Substitutions in a minibinder against a Streptomyces dioxygenase family protein

The target is a Streptomyces protein of the phytanoyl-CoA dioxygenase family, or possibly one domain of it. The site in question consists largely of loops, with contributions from helices and strands.

Target sequence: MFDIHPWSRDFRWVSGTACSHIGRERRAEFEERGFFVIEDFFTTDEIAAITRETDRCQEAVRRYLSRLPGGRLHSSEEGAITFAQHLVTKSAALRALAKDPRLAGIAADLIGPDVNLHWDQAVYKMPDKPQLFPWHQDNGYSFVVPEQYLTVWMALTDTEEESGCLWMAPGLHKQGVLWHEPLSPVWIQCFDDHPEKVPVPTRAGSLVVFSSLTPHKSGENRSGGTRKAYLVEYAPQGACLLVGNPHGDVPAKKAPLDNPSWRFPVLRDGKPVDQHSTGPHVSAGLG

Starting binder, a helical design of 64 residues: MSKDIKEIIYRVKYRLSFVKNVNKEIKKQISERIISQFLNALDDEELEEVKKALEKEFGVKIEM

Predicted complex (target, then binder):
Amino acid sequence: MFDIHPWSRDFRWVSGTACSHIGRERRAEFEERGFFVIEDFFTTDEIAAITRETDRCQEAVRRYLSRLPGGRLHSSEEGAITFAQHLVTKSAALRALAKDPRLAGIAADLIGPDVNLHWDQAVYKMPDKPQLFPWHQDNGYSFVVPEQYLTVWMALTDTEEESGCLWMAPGLHKQGVLWHEPLSPVWIQCFDDHPEKVPVPTRAGSLVVFSSLTPHKSGENRSGGTRKAYLVEYAPQGACLLVGNPHGDVPAKKAPLDNPSWRFPVLRDGKPVDQHSTGPHVSAGLG
Amino acid sequence: MSKDIKEIIYRVKYRLSFVKNVNKEIKKQISERIISQFLNALDDEELEEVKKALEKEFGVKIEM
Repeated sequence: MFDIHPWSRDFRWVSGTACSHIGRERRAEFEERGFFVIEDFFTTDEIAAITRETDRCQEAVRRYLSRLPGGRLHSSEEGAITFAQHLVTKSAALRALAKDPRLAGIAADLIGPDVNLHWDQAVYKMPDKPQLFPWHQDNGYSFVVPEQYLTVWMALTDTEEESGCLWMAPGLHKQGVLWHEPLSPVWIQCFDDHPEKVPVPTRAGSLVVFSSLTPHKSGENRSGGTRKAYLVEYAPQGACLLVGNPHGDVPAKKAPLDNPSWRFPVLRDGKPVDQHSTGPHVSAGLG
Repeated sequence: MSKDIKEIIYRVKYRLSFVKNVNKEIKKQISERIISQFLNALDDEELEEVKKALEKEFGVKIEM
């Protein structure tokens, strides 16, 4: 059981047919279910290169957490789940990965020819303190418009139900943004459970490609090893935040998302963009 | 303020919009935890400027 976010009550899913990079079958699956899987997308060498960078950044997070009481800071907890965010600002290799023509082509098919990187993070789940990541939409943590944007989730280790694989609620992407409620100070969720949920186990090197509107969760990792994933989110050029009170009478306002330190153009008119950004520290002047 | 600081303030405010029907002290504690999450995601060079801006905006003090 779920409620529609007040700003999403007039939402209508915009269907598409572009499939030059993903093919007709995956396009149809995306339209119907809100996600698909590409098995064995990365070679073993590519997995190792990506994992070297994500491990380095995750270890920095772990070291920081180890200095805190209980090893906790918000949703990150040593031995449970750790989020290393904005790795494109910390790794030239991961910045290049976010611009990989294969990933950019998937985004072009699904969200159009003008693409920005919106977000990236490495999410590790440790078995020491099993912790689930509750049911949510990526567009549930901030209200981005157009509401249809994209996550490319990369399995860096095999993922199974025992080790905290993704679960999806197929077809709910067509409902728009759902209302999310707090479970705790750090976790929000759009619903407790969904009767038609499906597990999405994957081999290392696979992609899970899903709409920002597809509700998903990941279960506890009760295996013997760390489950490692890296994700990038792509949004169309011109994407913005809605600002305001969702329960108020005043219409929401749009605030731009262009050119923050961890976002950048990937495609314009379907073509790669050369970018000479030097990093995340852009002074606001005298500020 | 920088675009990064403005977006961080937005994300904190949006997360706080889900926190209704709680007393002021619980809301303050939740605010401090959410703000600390965003601060933890920053490089050391950005951290002090962003921390000051968030503390001012939300009327909190974050110990790191």

Nothing here rests on measurement; every structure and outcome is a prediction. Each trial alters the template, meaning the best design so far, and is compared with it. The first template is the starting binder, which has no reliable modelled position on the target.

Trial 1. Problem: Is Tyr14→Phe, in the binder's first helix, predicted to give a stronger or a weaker binder than the template? Solution: A weaker one, in the prediction. The substitution removes a hydroxyl and keeps the ring. Neither design docks convincingly, so contacts cannot explain the difference.

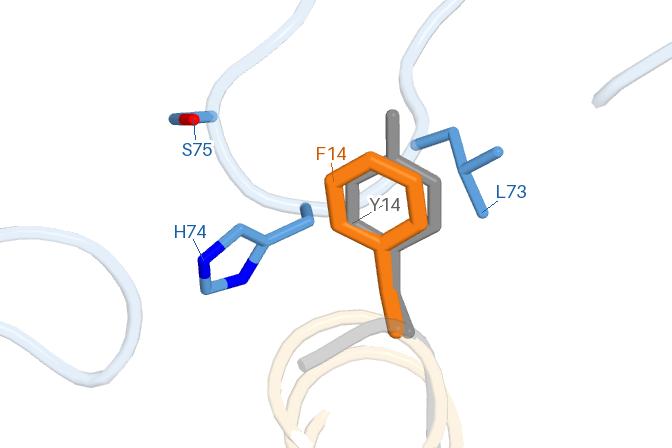
Tyr14→Phe near target Leu73, His74 and Ser75, with the old binder overlaid on the new pose, the old side chain gray, the new one orange and target residues blue. In every panel, a dashed line is a polar contact in that particular model; the description keeps to bonds found in a majority of the models.

Trial 2. Problem: Is Glu7→Leu, in the first helix, expected to enhance or reduce affinity? Solution: It is expected to reduce it. A negative charge gives way to a hydrophobic side chain, but with both placements uncertain, no particular interaction can be blamed.

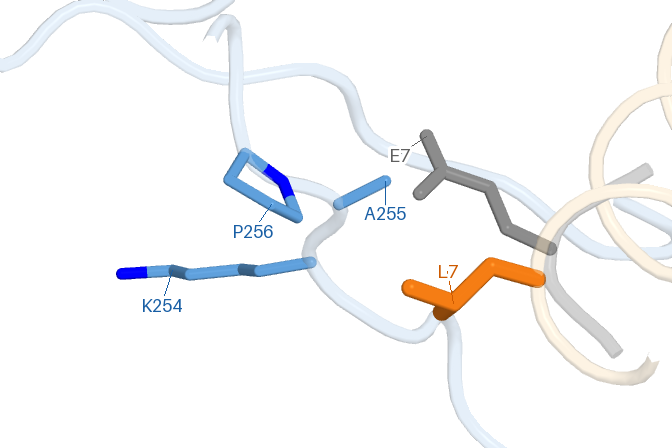
Glu7→Leu near target Lys254, Ala255 and Pro256, with the old binder overlaid on the new pose.

Trial 3. Problem: What is the expected outcome of Gln29→Glu, in the second helix? Solution: Binding is likely comparable to the template's. The side chain gains a charge while keeping its shape, and the binder still finds no dependable position.

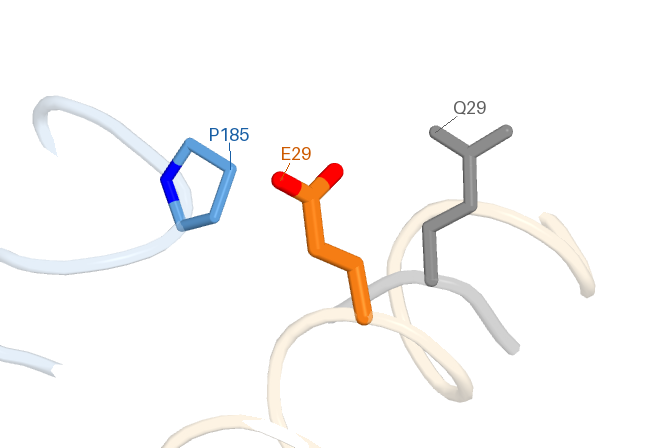
Gln29→Glu beside target Pro185.

Trial 4. Problem: Does Glu45→His, in the third helix, leave predicted binding unchanged? Solution: Yes, essentially. The glutamate's surroundings are uncertain, and the histidine makes no lasting contact with the target, which may explain the indifference.

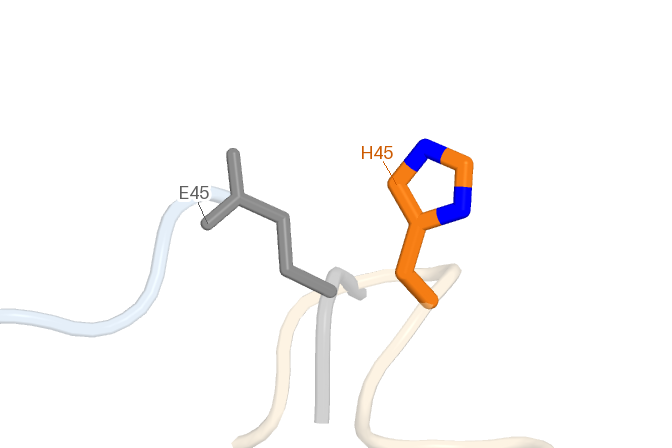
Glu45→His, with the old binder overlaid on the new pose and no target residue close enough to draw.

Trial 5. Problem: A colleague thinks Phe18→Leu, in the first helix, weakens binding. Do the predictions agree? Solution: No, predicted binding is stronger. The template has no settled position, whereas the variant docks with Leu18 against target Trp179 and Ile188. Leucine may fit this hydrophobic patch more easily than a broad, rigid ring. Leu18 is carried forward.

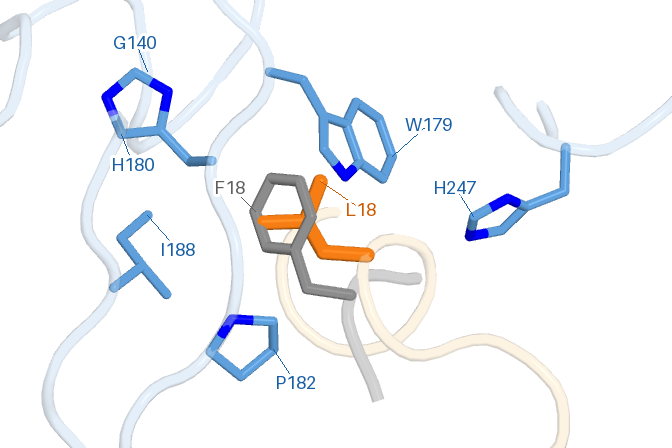
Phe18→Leu among target Trp179, His180, Pro182 and Ile188.

Trial 6. Problem: Which better describes Lys20→Leu, in the loop after the first helix: a stronger binder or a weaker one? Solution: It is predicted to be weaker. Lys20 rests against target His247, and with leucine the binder's placement becomes uncertain again. A flexible, charged side chain may suit this loop better, though the contact alone does not establish why.

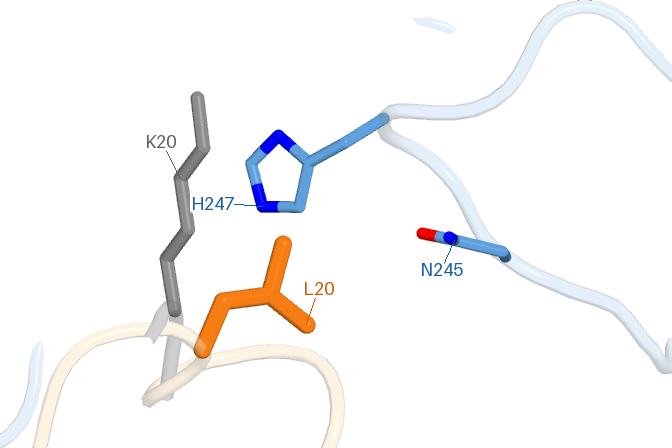
Lys20→Leu near target Asn245 and His247.

Trial 7. Problem: Should Asp43→Gln, in the loop after the second helix, enhance or reduce affinity? Solution: It is expected to do neither. Aspartate has no consistent partner, and the longer glutamine only grazes target Thr89 and Lys90. Elsewhere, binder Asp4, Glu7 and Arg33 lose contacts with target Ser261, Trp262 and Val186, respectively. The template keeps Asp43.

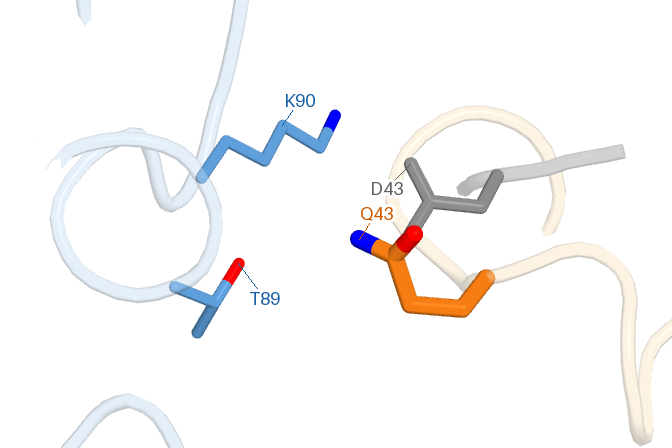
Asp43→Gln beside target Thr89 and Lys90.

Trial 8. Problem: What outcome is expected for Asn40→Leu + Met64→Ile, in the second helix and at the C-terminus? Solution: Binding is likely improved. Asn40 touches and hydrogen-bonds to target Tyr64; Leu40 gives up that bond but nestles among Val61, Tyr64 and Leu73, a hydrophobic surface plausibly better suited to it. Binder Ile64 lies against target Tyr64, as methionine does.

Binder Gln37 and Ala41 gain contacts with target His74 and His86, and the backbone of binder Glu63 hydrogen-bonds to target Tyr64, while binder Asp4 loses its bond to the Ser261 backbone. Neither substitution can be credited separately, and both enter the template.

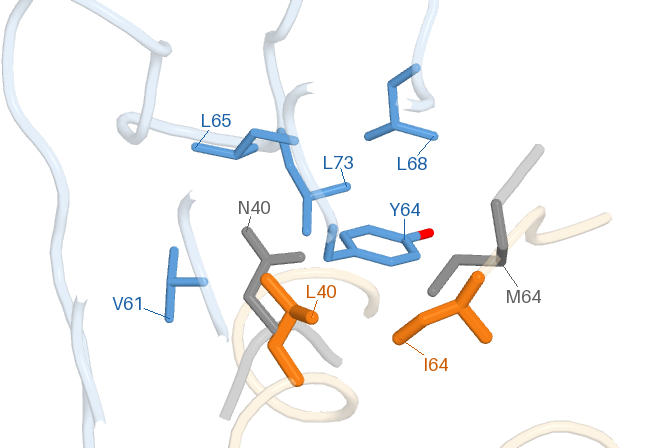
Asn40→Leu + Met64→Ile with target Val61, Tyr64, Leu65, Leu68 and Leu73.

Trial 9. Problem: In this new template, does Tyr14→Phe leave binding unchanged? Solution: No, predicted binding falls sharply. Tyr14 hydrogen-bonds to target His5 and lies against Trp7, Tyr141, Ser142 and Phe143. Phenylalanine keeps the contacts with Tyr141, Ser142 and Phe143 but loses His5 and Trp7. The hydroxyl therefore appears to anchor the ring in this aromatic pocket.

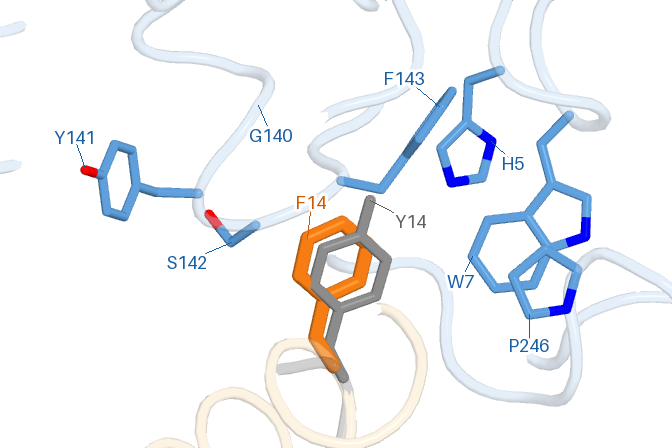
Tyr14→Phe among target His5, Trp7, Tyr141, Ser142 and Phe143.

Trial 10. Problem: Is a colleague right to expect poorer binding from Tyr14→Met + Gln37→Met, in the first and second helices? Solution: Yes, predicted binding is far poorer, and the variant has no trustworthy placement. Methionine supplies neither the ring nor the hydroxyl of Tyr14. Nor can it reproduce the hydrogen bonds that Gln37, lying against target His74, makes to Ser76 and the Phe83 backbone. Either substitution, or both, could be responsible.

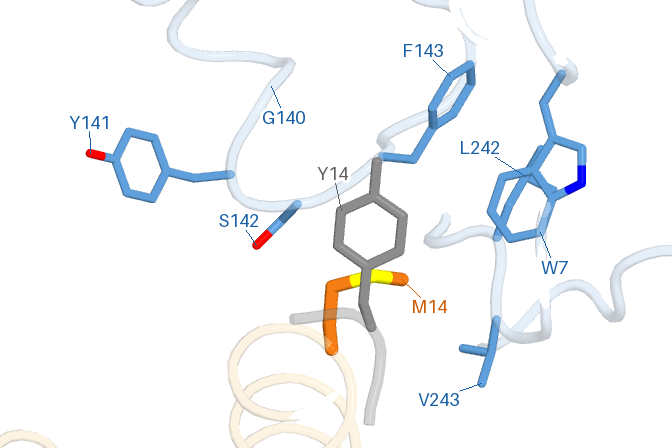
Tyr14→Met near target Trp7, Tyr141, Ser142 and Phe143.

Trial 11. Problem: Does Glu7→Leu make the present template a stronger or a weaker binder? Solution: A much weaker one is predicted. Glu7 leans on target Trp262 and forms a salt bridge with Arg263. Leucine cannot pair with the arginine, which may be why the variant no longer docks reliably.

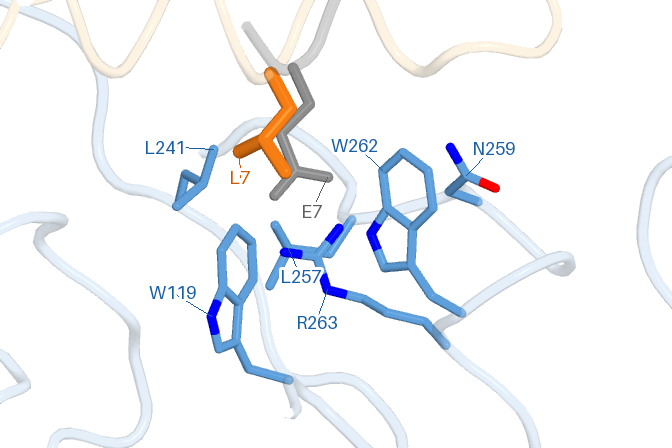
Glu7→Leu near target Leu257, Asn259, Trp262 and Arg263.

Trial 12. Problem: Is Ile30→Phe, in the second helix, expected to raise or lower affinity? Solution: It is expected to lower it. Isoleucine touches target Pro185; phenylalanine reaches Ser184 as well, but binder Val19 loses contact with target Pro182. The bulkier ring may disturb the fit along this target loop.

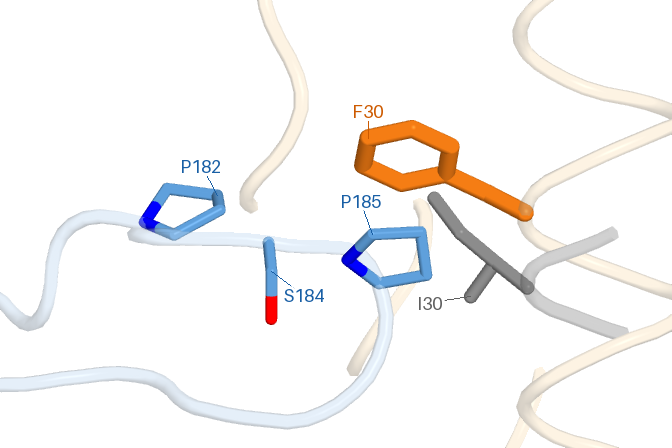
Ile30→Phe beside target Pro182, Ser184 and Pro185.

Trial 13. Problem: How is Tyr14→Trp expected to compare with the template? Solution: Binding is likely to be severely impaired, and no clear binding position remains. Tryptophan is aromatic and can donate a hydrogen bond, but its larger ring probably cannot match tyrosine's fit beside target Trp7 and Phe143 while reaching His5.

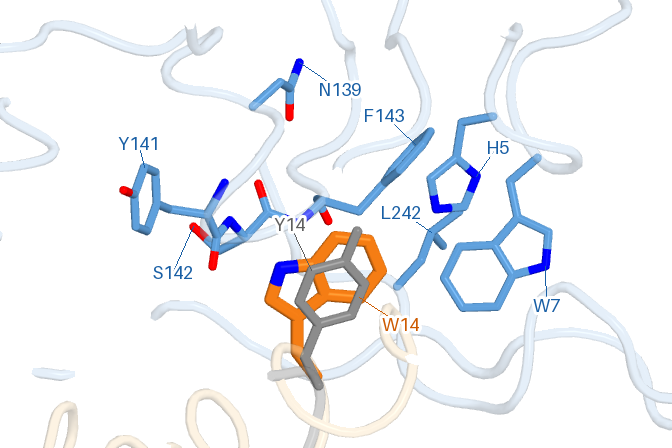
Tyr14→Trp among target His5, Trp7, Tyr141 and Phe143.

Trial 14. Problem: Does Tyr14→Asp leave binding unchanged? Solution: No, predicted binding drops steeply, and the docking becomes uncertain. Aspartate is short and charged, so it probably neither fills the aromatic pocket nor reaches target His5. Taken together, the variants here suggest a need for both tyrosine's ring and its hydroxyl.

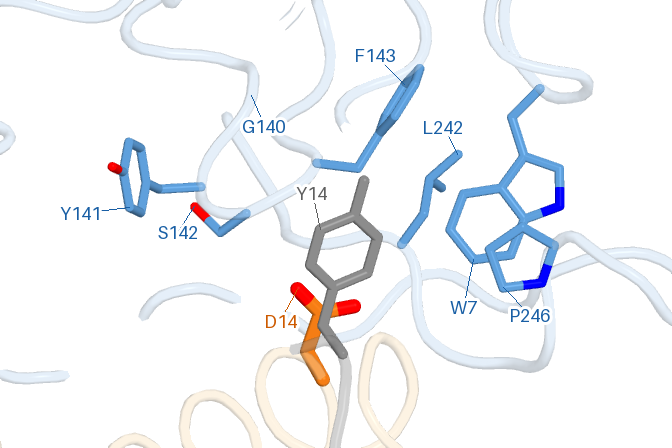
Tyr14→Asp overlaid on the template's pose, near target Trp7, Tyr141, Ser142 and Phe143.

Trial 15. Problem: A colleague expects Ala41→Val, in the second helix, to weaken binding. Is that borne out? Solution: No, predicted binding is far stronger. Ala41 touches target Gln85 and His86, and its backbone hydrogen-bonds to Lys90. With valine the binder shifts, setting the branched side chain against His86 and Trp262.

Binder Gln37 gains contacts with target Gln85 and Trp119, and binder Phe38 with His86. Binder Arg33 is no longer close to target Arg72, easing a likely repulsion, while binder Arg11 and Lys20 stop packing against Ser142 and His247. The gain may reflect this reseating as much as valine's added hydrophobic surface. Val41 joins the template.

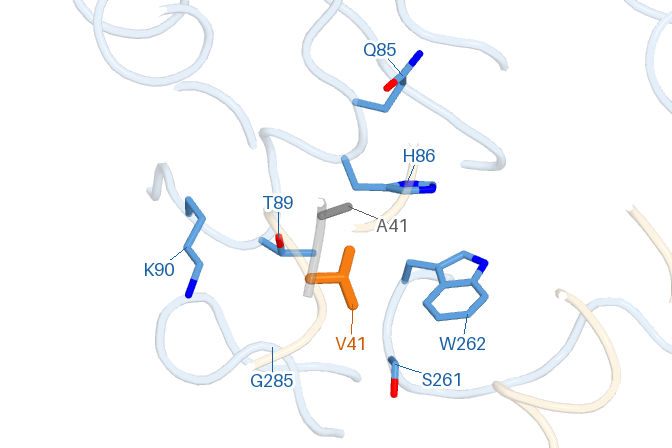
Ala41→Val with target Gln85, His86, Lys90 and Trp262.

Trial 16. Problem: Is Tyr10→Met, in the first helix, a stronger binder or a weaker one? Solution: Neither; it is predicted to bind about equally. Methionine keeps tyrosine's contacts with target Val243 and Ala255 and adds Leu241, while binder Asp4 loses its hydrogen bond to Ser261. This aliphatic patch seems to accept either side chain. The template retains Tyr10.

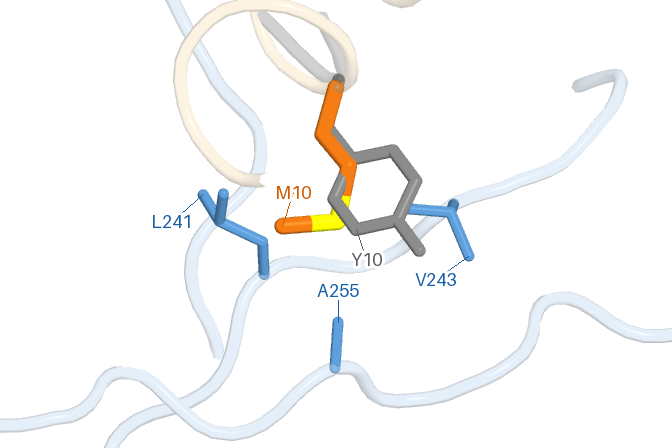
Tyr10→Met beside target Leu241, Val243 and Ala255.

Trial 17. Problem: Is Ser36→Thr, in the second helix, expected to enhance or reduce affinity? Solution: Neither is expected. Serine brushes target His74 and Gln85, and threonine just as lightly meets Leu65, Leu73 and Gln85, so the extra methyl probably adds little. Binder Asp4 trades its Ser261 hydrogen bond and its packing against Trp262 for a hydrogen bond to Trp262. Ser36 stays.

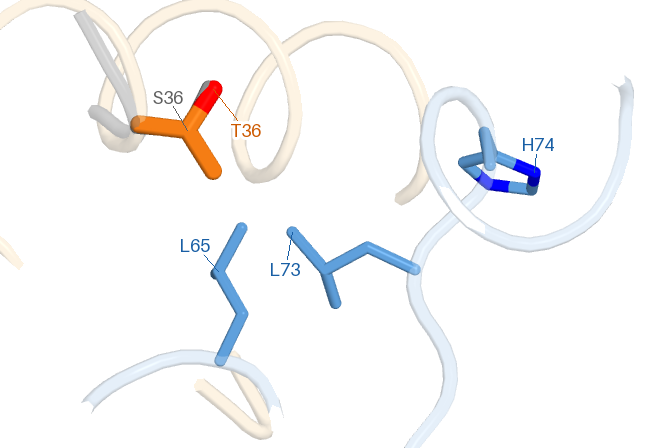
Ser36→Thr near target Leu65, Leu73 and His74.

The best design overall is that of trial 15, carrying Phe18→Leu + Asn40→Leu + Ala41→Val + Met64→Ile. It is predicted to bind far better than the starting binder, with a well-defined modelled interface.

Final sequence: MSKDIKEIIYRVKYRLSLVKNVNKEIKKQISERIISQFLLVLDDEELEEVKKALEKEFGVKIEI

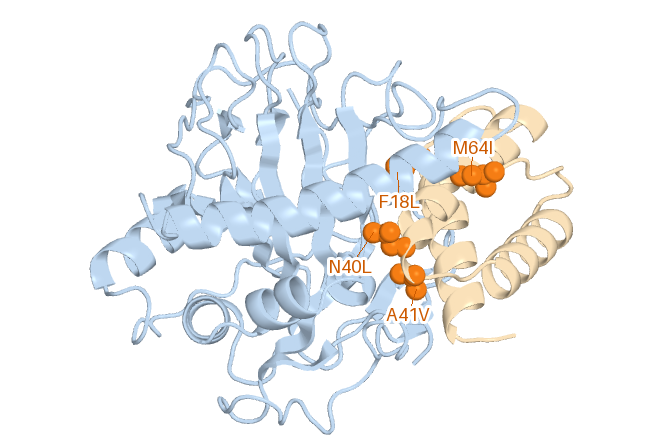
The final complex, with the target pale blue, the binder pale orange and side chains that differ from the start as orange spheres.

Along the binder's first helix, the predictions favor tyrosine at 14, hydrogen-bonded to target His5 within the Trp7, Tyr141 and Phe143 pocket; glutamate at 7, paired with target Arg263; and leucine at 18, against target Trp179 and Ile188. Position 10 accepts tyrosine or methionine.

Along the second helix, they favor valine at 41, against target His86 and Trp262, with binder Gln37 and Phe38 meeting target Trp119. Leucine at 40 and isoleucine at 64 are supported only as a pair; in the final model, the leucine meets target Cys57, Val61, Leu87 and Lys90, and the isoleucine meets Leu65, Leu68 and His74.

The predictions argue against replacing Tyr14, putting leucine at 7 or 20, or enlarging Ile30 to phenylalanine. The substitutions tried at 29, 36, 43 and 45 offer no clear computed gain.